# Editing a minibinder against a Lactococcus NTF2 family protein

The target is a nuclear transport factor 2 family protein from Lactococcus, and the binder is an 80-residue helical miniprotein. All structures and effects on binding here are a model's estimates, not measurements.

Target sequence: MEDAKKIIILYKDLNDWMVSKQTARLGRLFTEEAYLKHMTGYIQPITEWLEQIDSGEIKYFESTEENVKVLEINNHSAKLLGKNQVKAQVWGSMWSGGLQQIYHFVKINDVWRITGSEASSY

Starting design: QLTEEQRRMLRQARRIMRRVEEAVEEDAEAFEEAVEEFRELLEDIAENFDYGDQEFFMAVMELHHALRAAIRKIERLRQQ

Here is the predicted structure of the unmutated complex.
Amino acid sequence: MEDAKKIIILYKDLNDWMVSKQTARLGRLFTEEAYLKHMTGYIQPITEWLEQIDSGEIKYFESTEENVKVLEINNHSAKLLGKNQVKAQVWGSMWSGGLQQIYHFVKINDVWRITGSEASSY
Amino acid sequence: QLTEEQRRMLRQARRIMRRVEEAVEEDAEAFEEAVEEFRELLEDIAENFDYGDQEFFMAVMELHHALRAAIRKIERLRQQ
């Protein structure tokens, strides 16, 4: 399978597993030191994010893909832009809107893993 | 646009968060008291959150993220 297709599938799986709360599967998509940079500027460790999904502090109800684009890709790394319409509940507060994310990937032992992301709204 | 009540609740929450941050390195009992007060206020805030009110949602998100940063800081200090 072409590498560009692999990271697009990974992005789709990521969003599906966020909604279905499959945190073990989510965890395997990331490197151990991966981060999520939120729209607030908070740089969240991946383990904290997964704990919040498990506890229900963050609940993703819907994530509908609007656009996905591979920005850069080579034999070792990739960058993907994803735009999804998201419906979520965060710490008891409902949110619905466009979530734009830039995801960074590395290829380790022929497996793509996410090293981090930066979020913004669109 | 934030309501007066939303603005008042955010000001109160920010005051408590400053106490949390001030206590993090110096007073474990004061830290725990401020965090408990903060959690109680966050519960009150959730009752006033409007679906799709982006400004209020972002402000509440910033407060939750500040609390997480403070908790991680004290965890690092306790491991020293």

The binder lays helix 3 across the target. Its F57, M58, M61, E62, H64 and H65 cover a patch built around target M39, T40, Y42, V90, W91 and W95. At one end, binder R68 and R72 form salt bridges to target E48. At the other, binder loop residues F49 and Y51 rest against target M94. Each step edits the best design so far, called the parent sequence.

Step 1. Benchmarked against the parent sequence, Y51E+H64V+E75A ranks far lower for predicted binding. Binder Y51 packs against target K87, M94 and S96, and H64 against target W91, while E75 has no stable partner. The variant cannot be placed confidently, so losing the two rings is only a plausible cause.

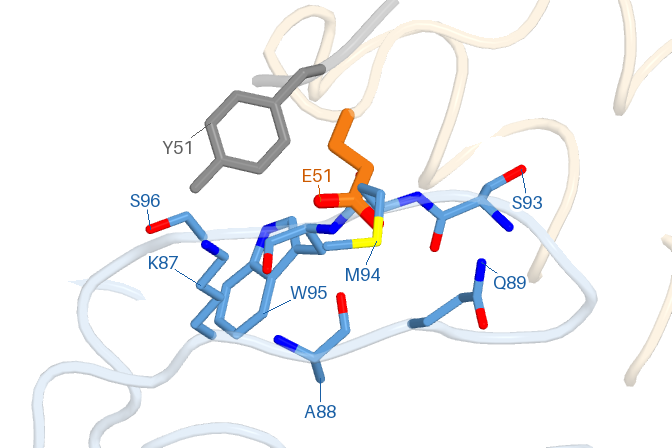
Y51E overlaid on the parent's pose near target K87, M94 and S96, with the old side chain gray, the new one orange and target residues blue. Dashes in these pictures mark polar contacts in a single prediction; the discussion ignores those that don't recur across predictions.

Step 2. Variant E62Q+A69L+R72M is predicted to be a compromised binder, with no reliable pose. In the parent, E62 rests on target T40 and A69 grazes target Y42. Binder R72 hydrogen-bonds to that tyrosine, packs against target P45 and pairs with target E48. Methionine cannot supply its charge or donate its hydrogen bond, which may explain the drop.

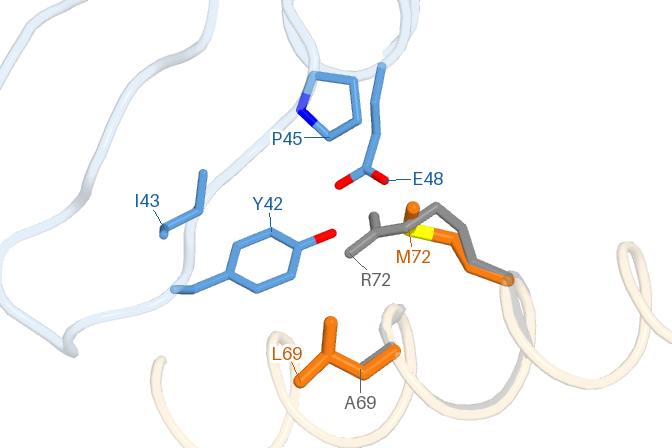
R72M and A69L overlaid on the parent's pose near target Y42, P45 and E48.

Step 3. Once Y51V+F57M+R68Y is adopted, the binder is expected to hold the target more loosely. The edits shrink loop residue Y51, remove the F57 ring from target V90, S93 and W95, and give up R68's salt bridges to target E48 and E57. Without a dependable pose, these possible costs cannot be separated.

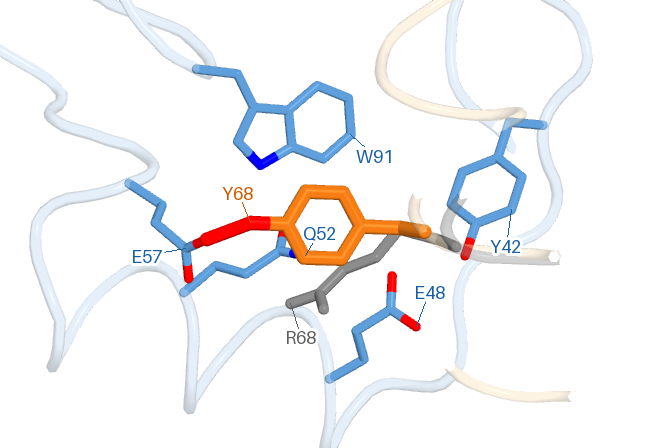
R68Y near target Y42, E48, E57 and W91.

Step 4. Introducing A46F+H65D+R72M sharply lowers predicted binding and leaves the placement uncertain. Binder H65 sits among target H38, T40, Y42 and W91, hydrogen-bonding to T40, and a short, charged aspartate probably suits this aromatic niche poorly. The variant also loses the R72 charge and adds a large ring where A46 skims target W91 and S93.

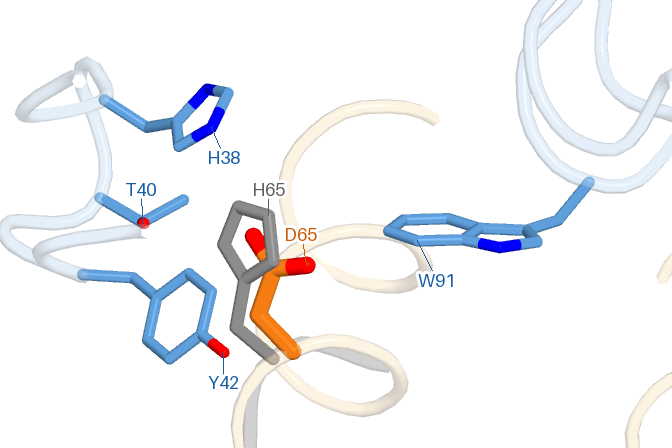
H65D overlaid on the parent's pose among target H38, T40, Y42 and W91.

Step 5. Introduced into the binder, V24K+R68L+I71R gives a greatly improved predicted affinity. L68 gives up the arginine's salt bridges but packs against target Y42, E48 and W91, suggesting that a compact nonpolar side chain fits between those rings. R71 takes over the salt bridge to target E57, while loop residue K24 makes no lasting contact. Binder Y51 also shifts onto target V90 and S93. No edit can be credited alone, and all three enter the parent sequence.

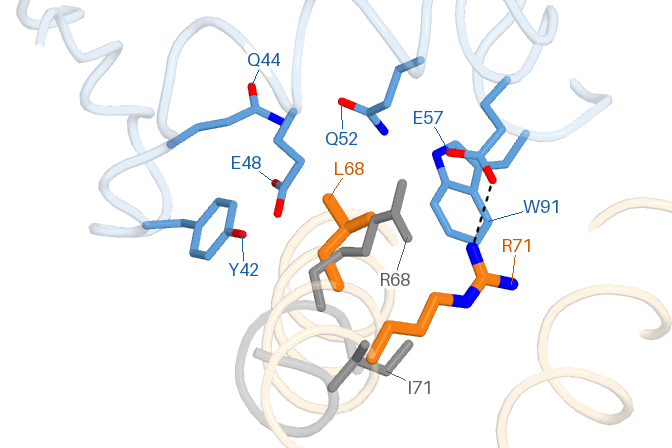
R68L and I71R near target Y42, E48, E57 and W91.

Step 6. With F49H+Y51Q+F57Y in place, predicted binding falls steeply and no pose is trustworthy. In the parent, F49 makes a backbone hydrogen bond with target S93, Y51 touches target V90 and S93, and F57 leans on target W95. Every replacement is more polar, which may weaken packing along this edge.

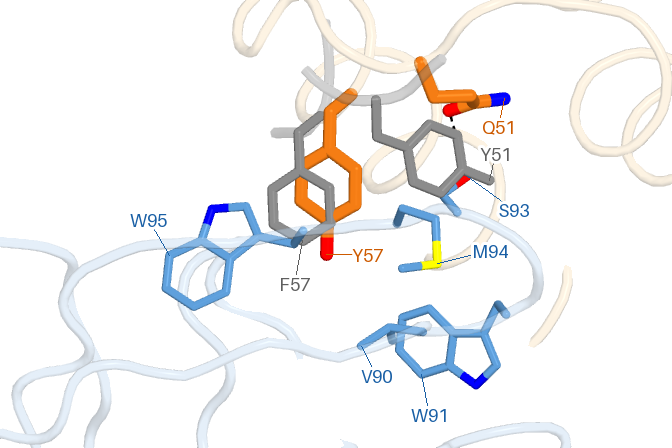
Y51Q and F57Y near target V90, S93, M94 and W95.

Step 7. Against the parent sequence, H65E+L67M+L68Y ranks far lower in computed binding. All three binder positions lie beside target Y42 or W91. Glutamate brings negative charge to the H65 niche, and tyrosine may be too bulky for the space L68 fills, but the model settles on no pose that could confirm either idea.

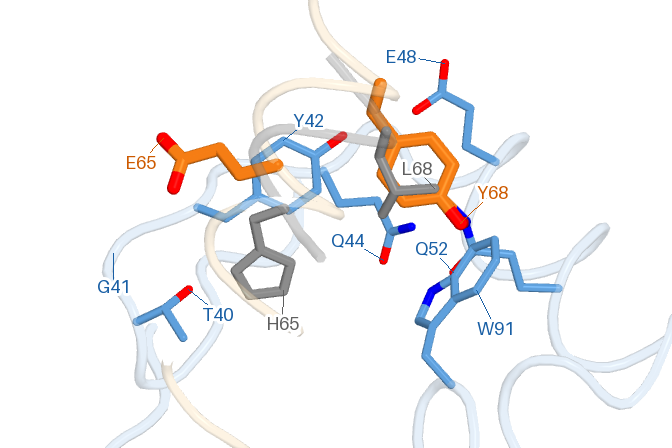
L68Y and H65E near target T40, Y42, E48 and W91.

Step 8. Variant F38Q+A46T+D50P behaves in the model as a much improved binder. Binder A46 and D50 only brushed the target. Now T46, on helix 2, hydrogen-bonds to the backbone of target W91 and packs against target G92, while P50 forms a backbone-to-backbone hydrogen bond with target M94. Proline may steady the loop in a suitable shape. Binder Y51 returns to target M94 and Q54 hydrogen-bonds to target W95, while Q38 stays off the interface. The edits share the credit and are carried into the parent sequence.

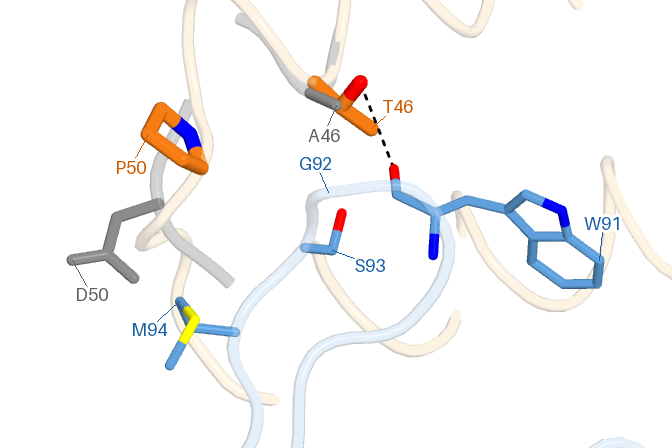
A46T and D50P beside target W91, G92, S93 and M94.

Step 9. With V35I+L67V+I74L adopted, the binder is predicted to grip more loosely. None of these positions holds a steady target contact in the parent, and V67 actually gains one with target W91. The contacts do not explain the decline, though altered packing within the binder might.

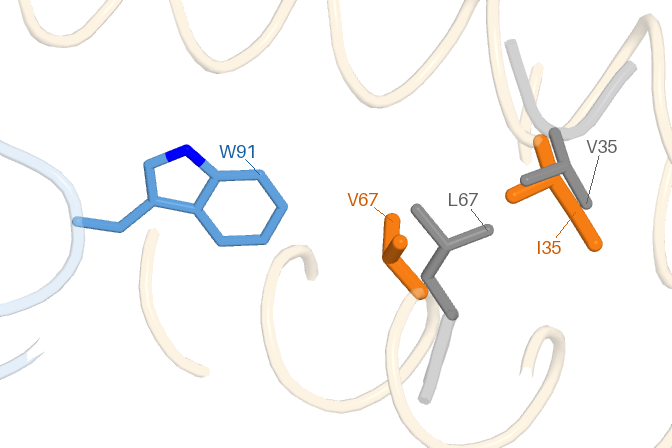
L67V and V35I, with target W91.

Step 10. Introducing M17L+E36A+L67V is expected to lower binding greatly. The edited residues have no steady target contact before or after, yet binder T46 and M61 both lose their hold on target W91. The effect seems indirect, perhaps a shift in the helices. L67V is common to this step and the previous one but is never tested alone.

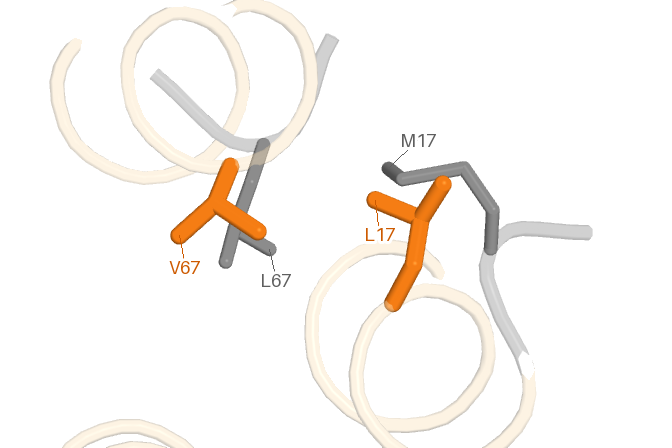
M17L and L67V, with no target residue close enough to be drawn.

Step 11. The edits E62K+H64V+R76A give a predicted affinity that is roughly conserved. K62 still packs against target T40 despite the reversed charge, V64 still touches target W91, and position 76 remains off the interface. Binder T46 gains packing on that tryptophan as M61 and H65 lose it. Positions 62 and 64 appear to allow some variation. The parent sequence is kept.

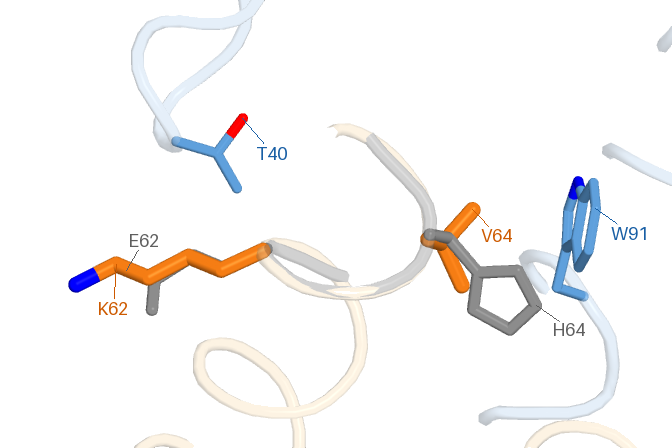
E62K and H64V beside target T40 and W91.

Step 12. With F57P+H65T+R72M in place, computed binding plunges and the pose becomes unreliable. Binder F57 spans target V90, S93, M94 and W95, and proline both removes its ring and risks distorting helix 3. Threonine is probably too small for the H65 niche, and methionine again forfeits the salt bridge to target E48.

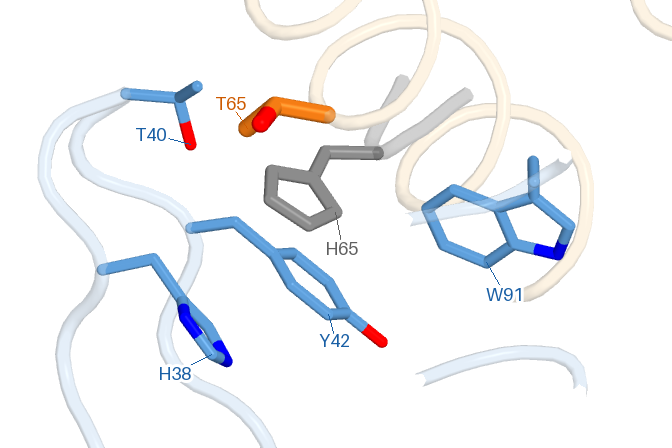
H65T overlaid on the parent's pose among target H38, T40, Y42 and W91.

Step 13. Compared with the parent sequence, E62D+L68F+R72Q ranks far lower for predicted binding. D62 stays on target T40, and F68 keeps target Y42 and W91 but loses target E48. Q72 hydrogen-bonds to target Y42 and E48, yet being neutral it forms no salt bridge. Binder T46 also loses its hydrogen bond. A weaker hold at both ends of the interface may account for the result.

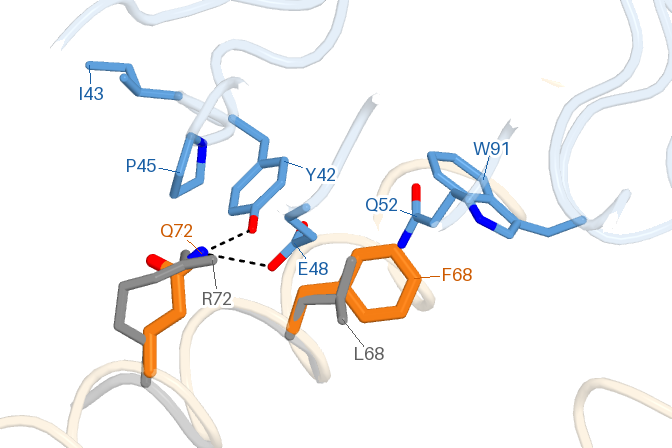
R72Q and L68F near target Y42, P45, E48 and W91.

Step 14. Variant M58T+H64F+R72K is modelled as a badly compromised binder. The short T58 no longer reaches target M39 and T40, while F64 remains on target W91. K72 preserves the hydrogen bond to target Y42 and the salt bridge to target E48, but not the packing on target P45. Binder L68 also slips off target E48. Lost packing is a likely cause.

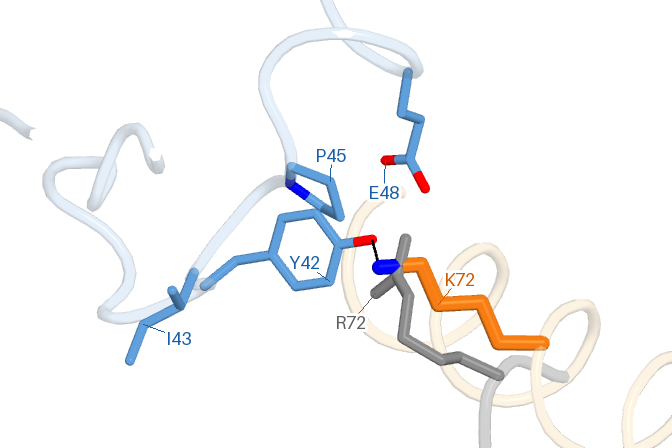
R72K near target Y42, P45 and E48.

Step 15. Once F57Y+M58Y+A69T is adopted, the binder is expected to bind far more loosely, and it cannot be placed with confidence. Y57 adds a hydroxyl to a largely nonpolar contact. Y58 puts a rigid ring where flexible methionine lay over target M39 and T40, and T69 adds a branch beside target Y42. Any of these could spoil the fit.

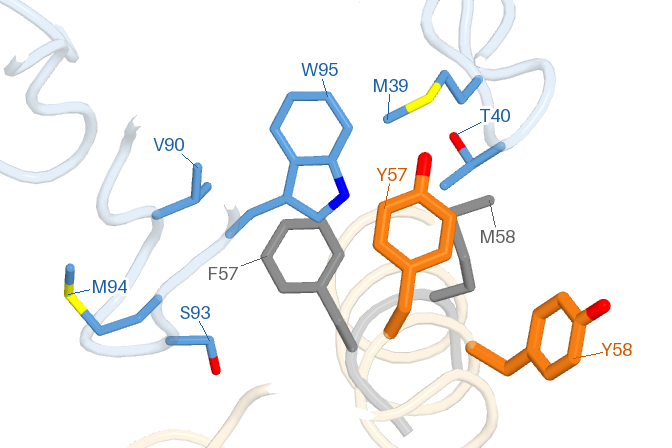
F57Y and M58Y overlaid on the parent's pose near target M39, T40, V90 and W95.

Step 16. Introducing P50Y+M61F+H65L strongly lowers predicted binding, leaving no credible pose. Y50 removes the proline that may brace the loop against target M94. F61 adds bulk where methionine fits against target V90 and W91, and leucine cannot reproduce the hydrogen bond from H65 to target T40. Nonpolar bulk alone does not seem to satisfy this surface.

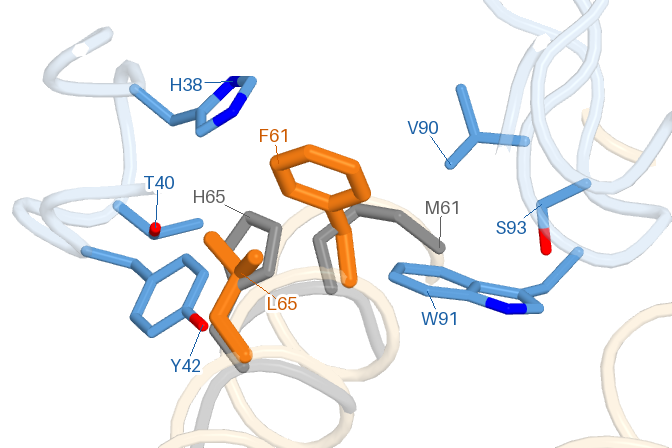
H65L and M61F overlaid on the parent's pose near target T40, Y42, V90 and W91.

Step 17. Introduced together, H64I+A69M+R72H give a severely compromised predicted affinity. I64 keeps touching target W91, and M69 now packs against target Y42. H72 hydrogen-bonds to target Y42 and E48 but lacks the salt bridge and the contact with target P45, and binder L68 loses target E48. The added packing apparently fails to offset these losses.

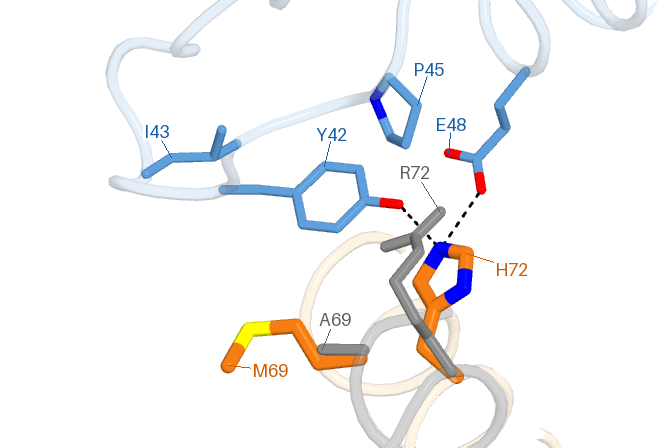
R72H and A69M near target Y42, P45 and E48.

Step 18. With M61A+L68P+A69H in place, modelled binding falls a long way and the pose is undefined. Alanine strips away the side chain that covers target V90 and W91. Proline replaces the leucine between target Y42 and W91 and probably kinks helix 3, while H69 may crowd that tyrosine.

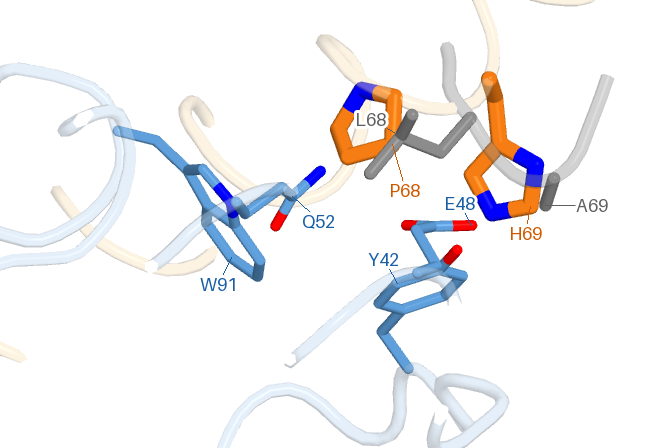
L68P and A69H near target Y42, E48 and W91.

Step 19. Benchmarked against the parent sequence, E62M+A69S+R72K ranks lower for predicted binding. M62 and S69 keep much the same contacts as their predecessors. As in step 14, K72 retains its polar links but misses target P45, and binder L68 loses target E48. The repeat suggests that arginine's length and flat tip matter alongside its charge.

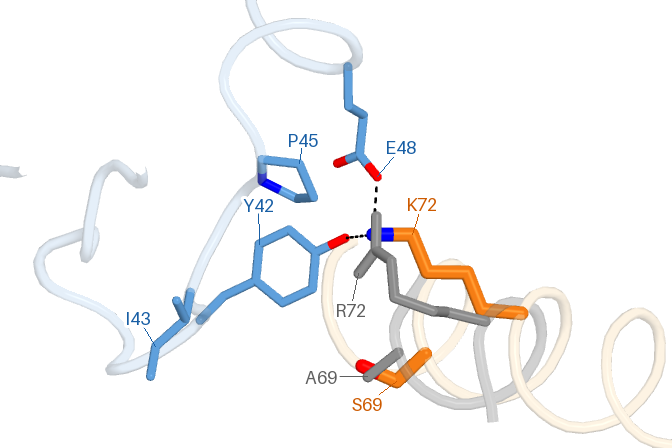
R72K and A69S near target Y42, P45 and E48.

The best design is the parent sequence from step 8, carrying V24K+F38Q+A46T+D50P+R68L+I71R. It has a confidently modelled interface and is predicted to bind far better than the starting design.

Final design: QLTEEQRRMLRQARRIMRRVEEAKEEDAEAFEEAVEEQRELLEDITENFPYGDQEFFMAVMELHHALLAARRKIERLRQQ

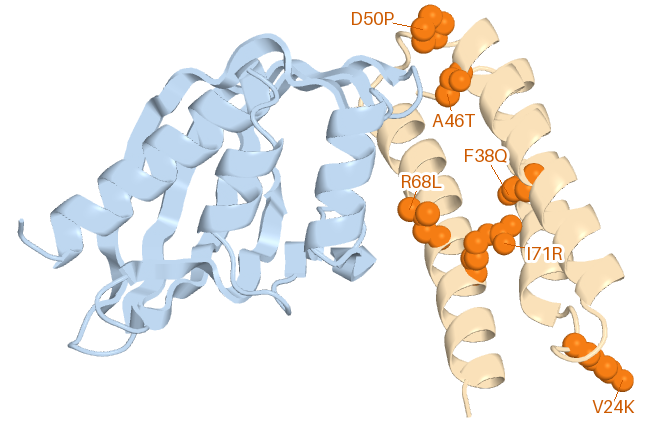
The final complex, with the target pale blue, the binder pale orange and side chains that differ from the start as orange spheres.

What does this target want? Because the edits come in groups, each preference is an inference. The predictions favor well-fitted nonpolar side chains along helix 3: phenylalanine at binder position 57 against target V90 and W95, methionines at 58 and 61 over target M39, T40 and W91, and leucine at 68 between target Y42 and W91.

They also favor specific polar anchors. Binder H65 combines ring packing with a hydrogen bond to target T40, and R72 engages target Y42, P45 and E48 at once. Every variant replacing either fares worse. At the other end, a small hydrogen-bonding threonine at 46 and a proline at 50 suit the target backbone from W91 to M94, supported by binder Y51 and Q54. Binder R71 arrives with a gain, but its salt bridge is not a steady feature of the final interface. Positions 62 and 64 show some tolerance, accepting lysine and valine together.

The predictions argue against acids at 65, larger rings at 61 or 68, prolines within helix 3 and the loss of arginine at 72. They also counsel care with residues off the interface, where even mild edits can weaken predicted binding.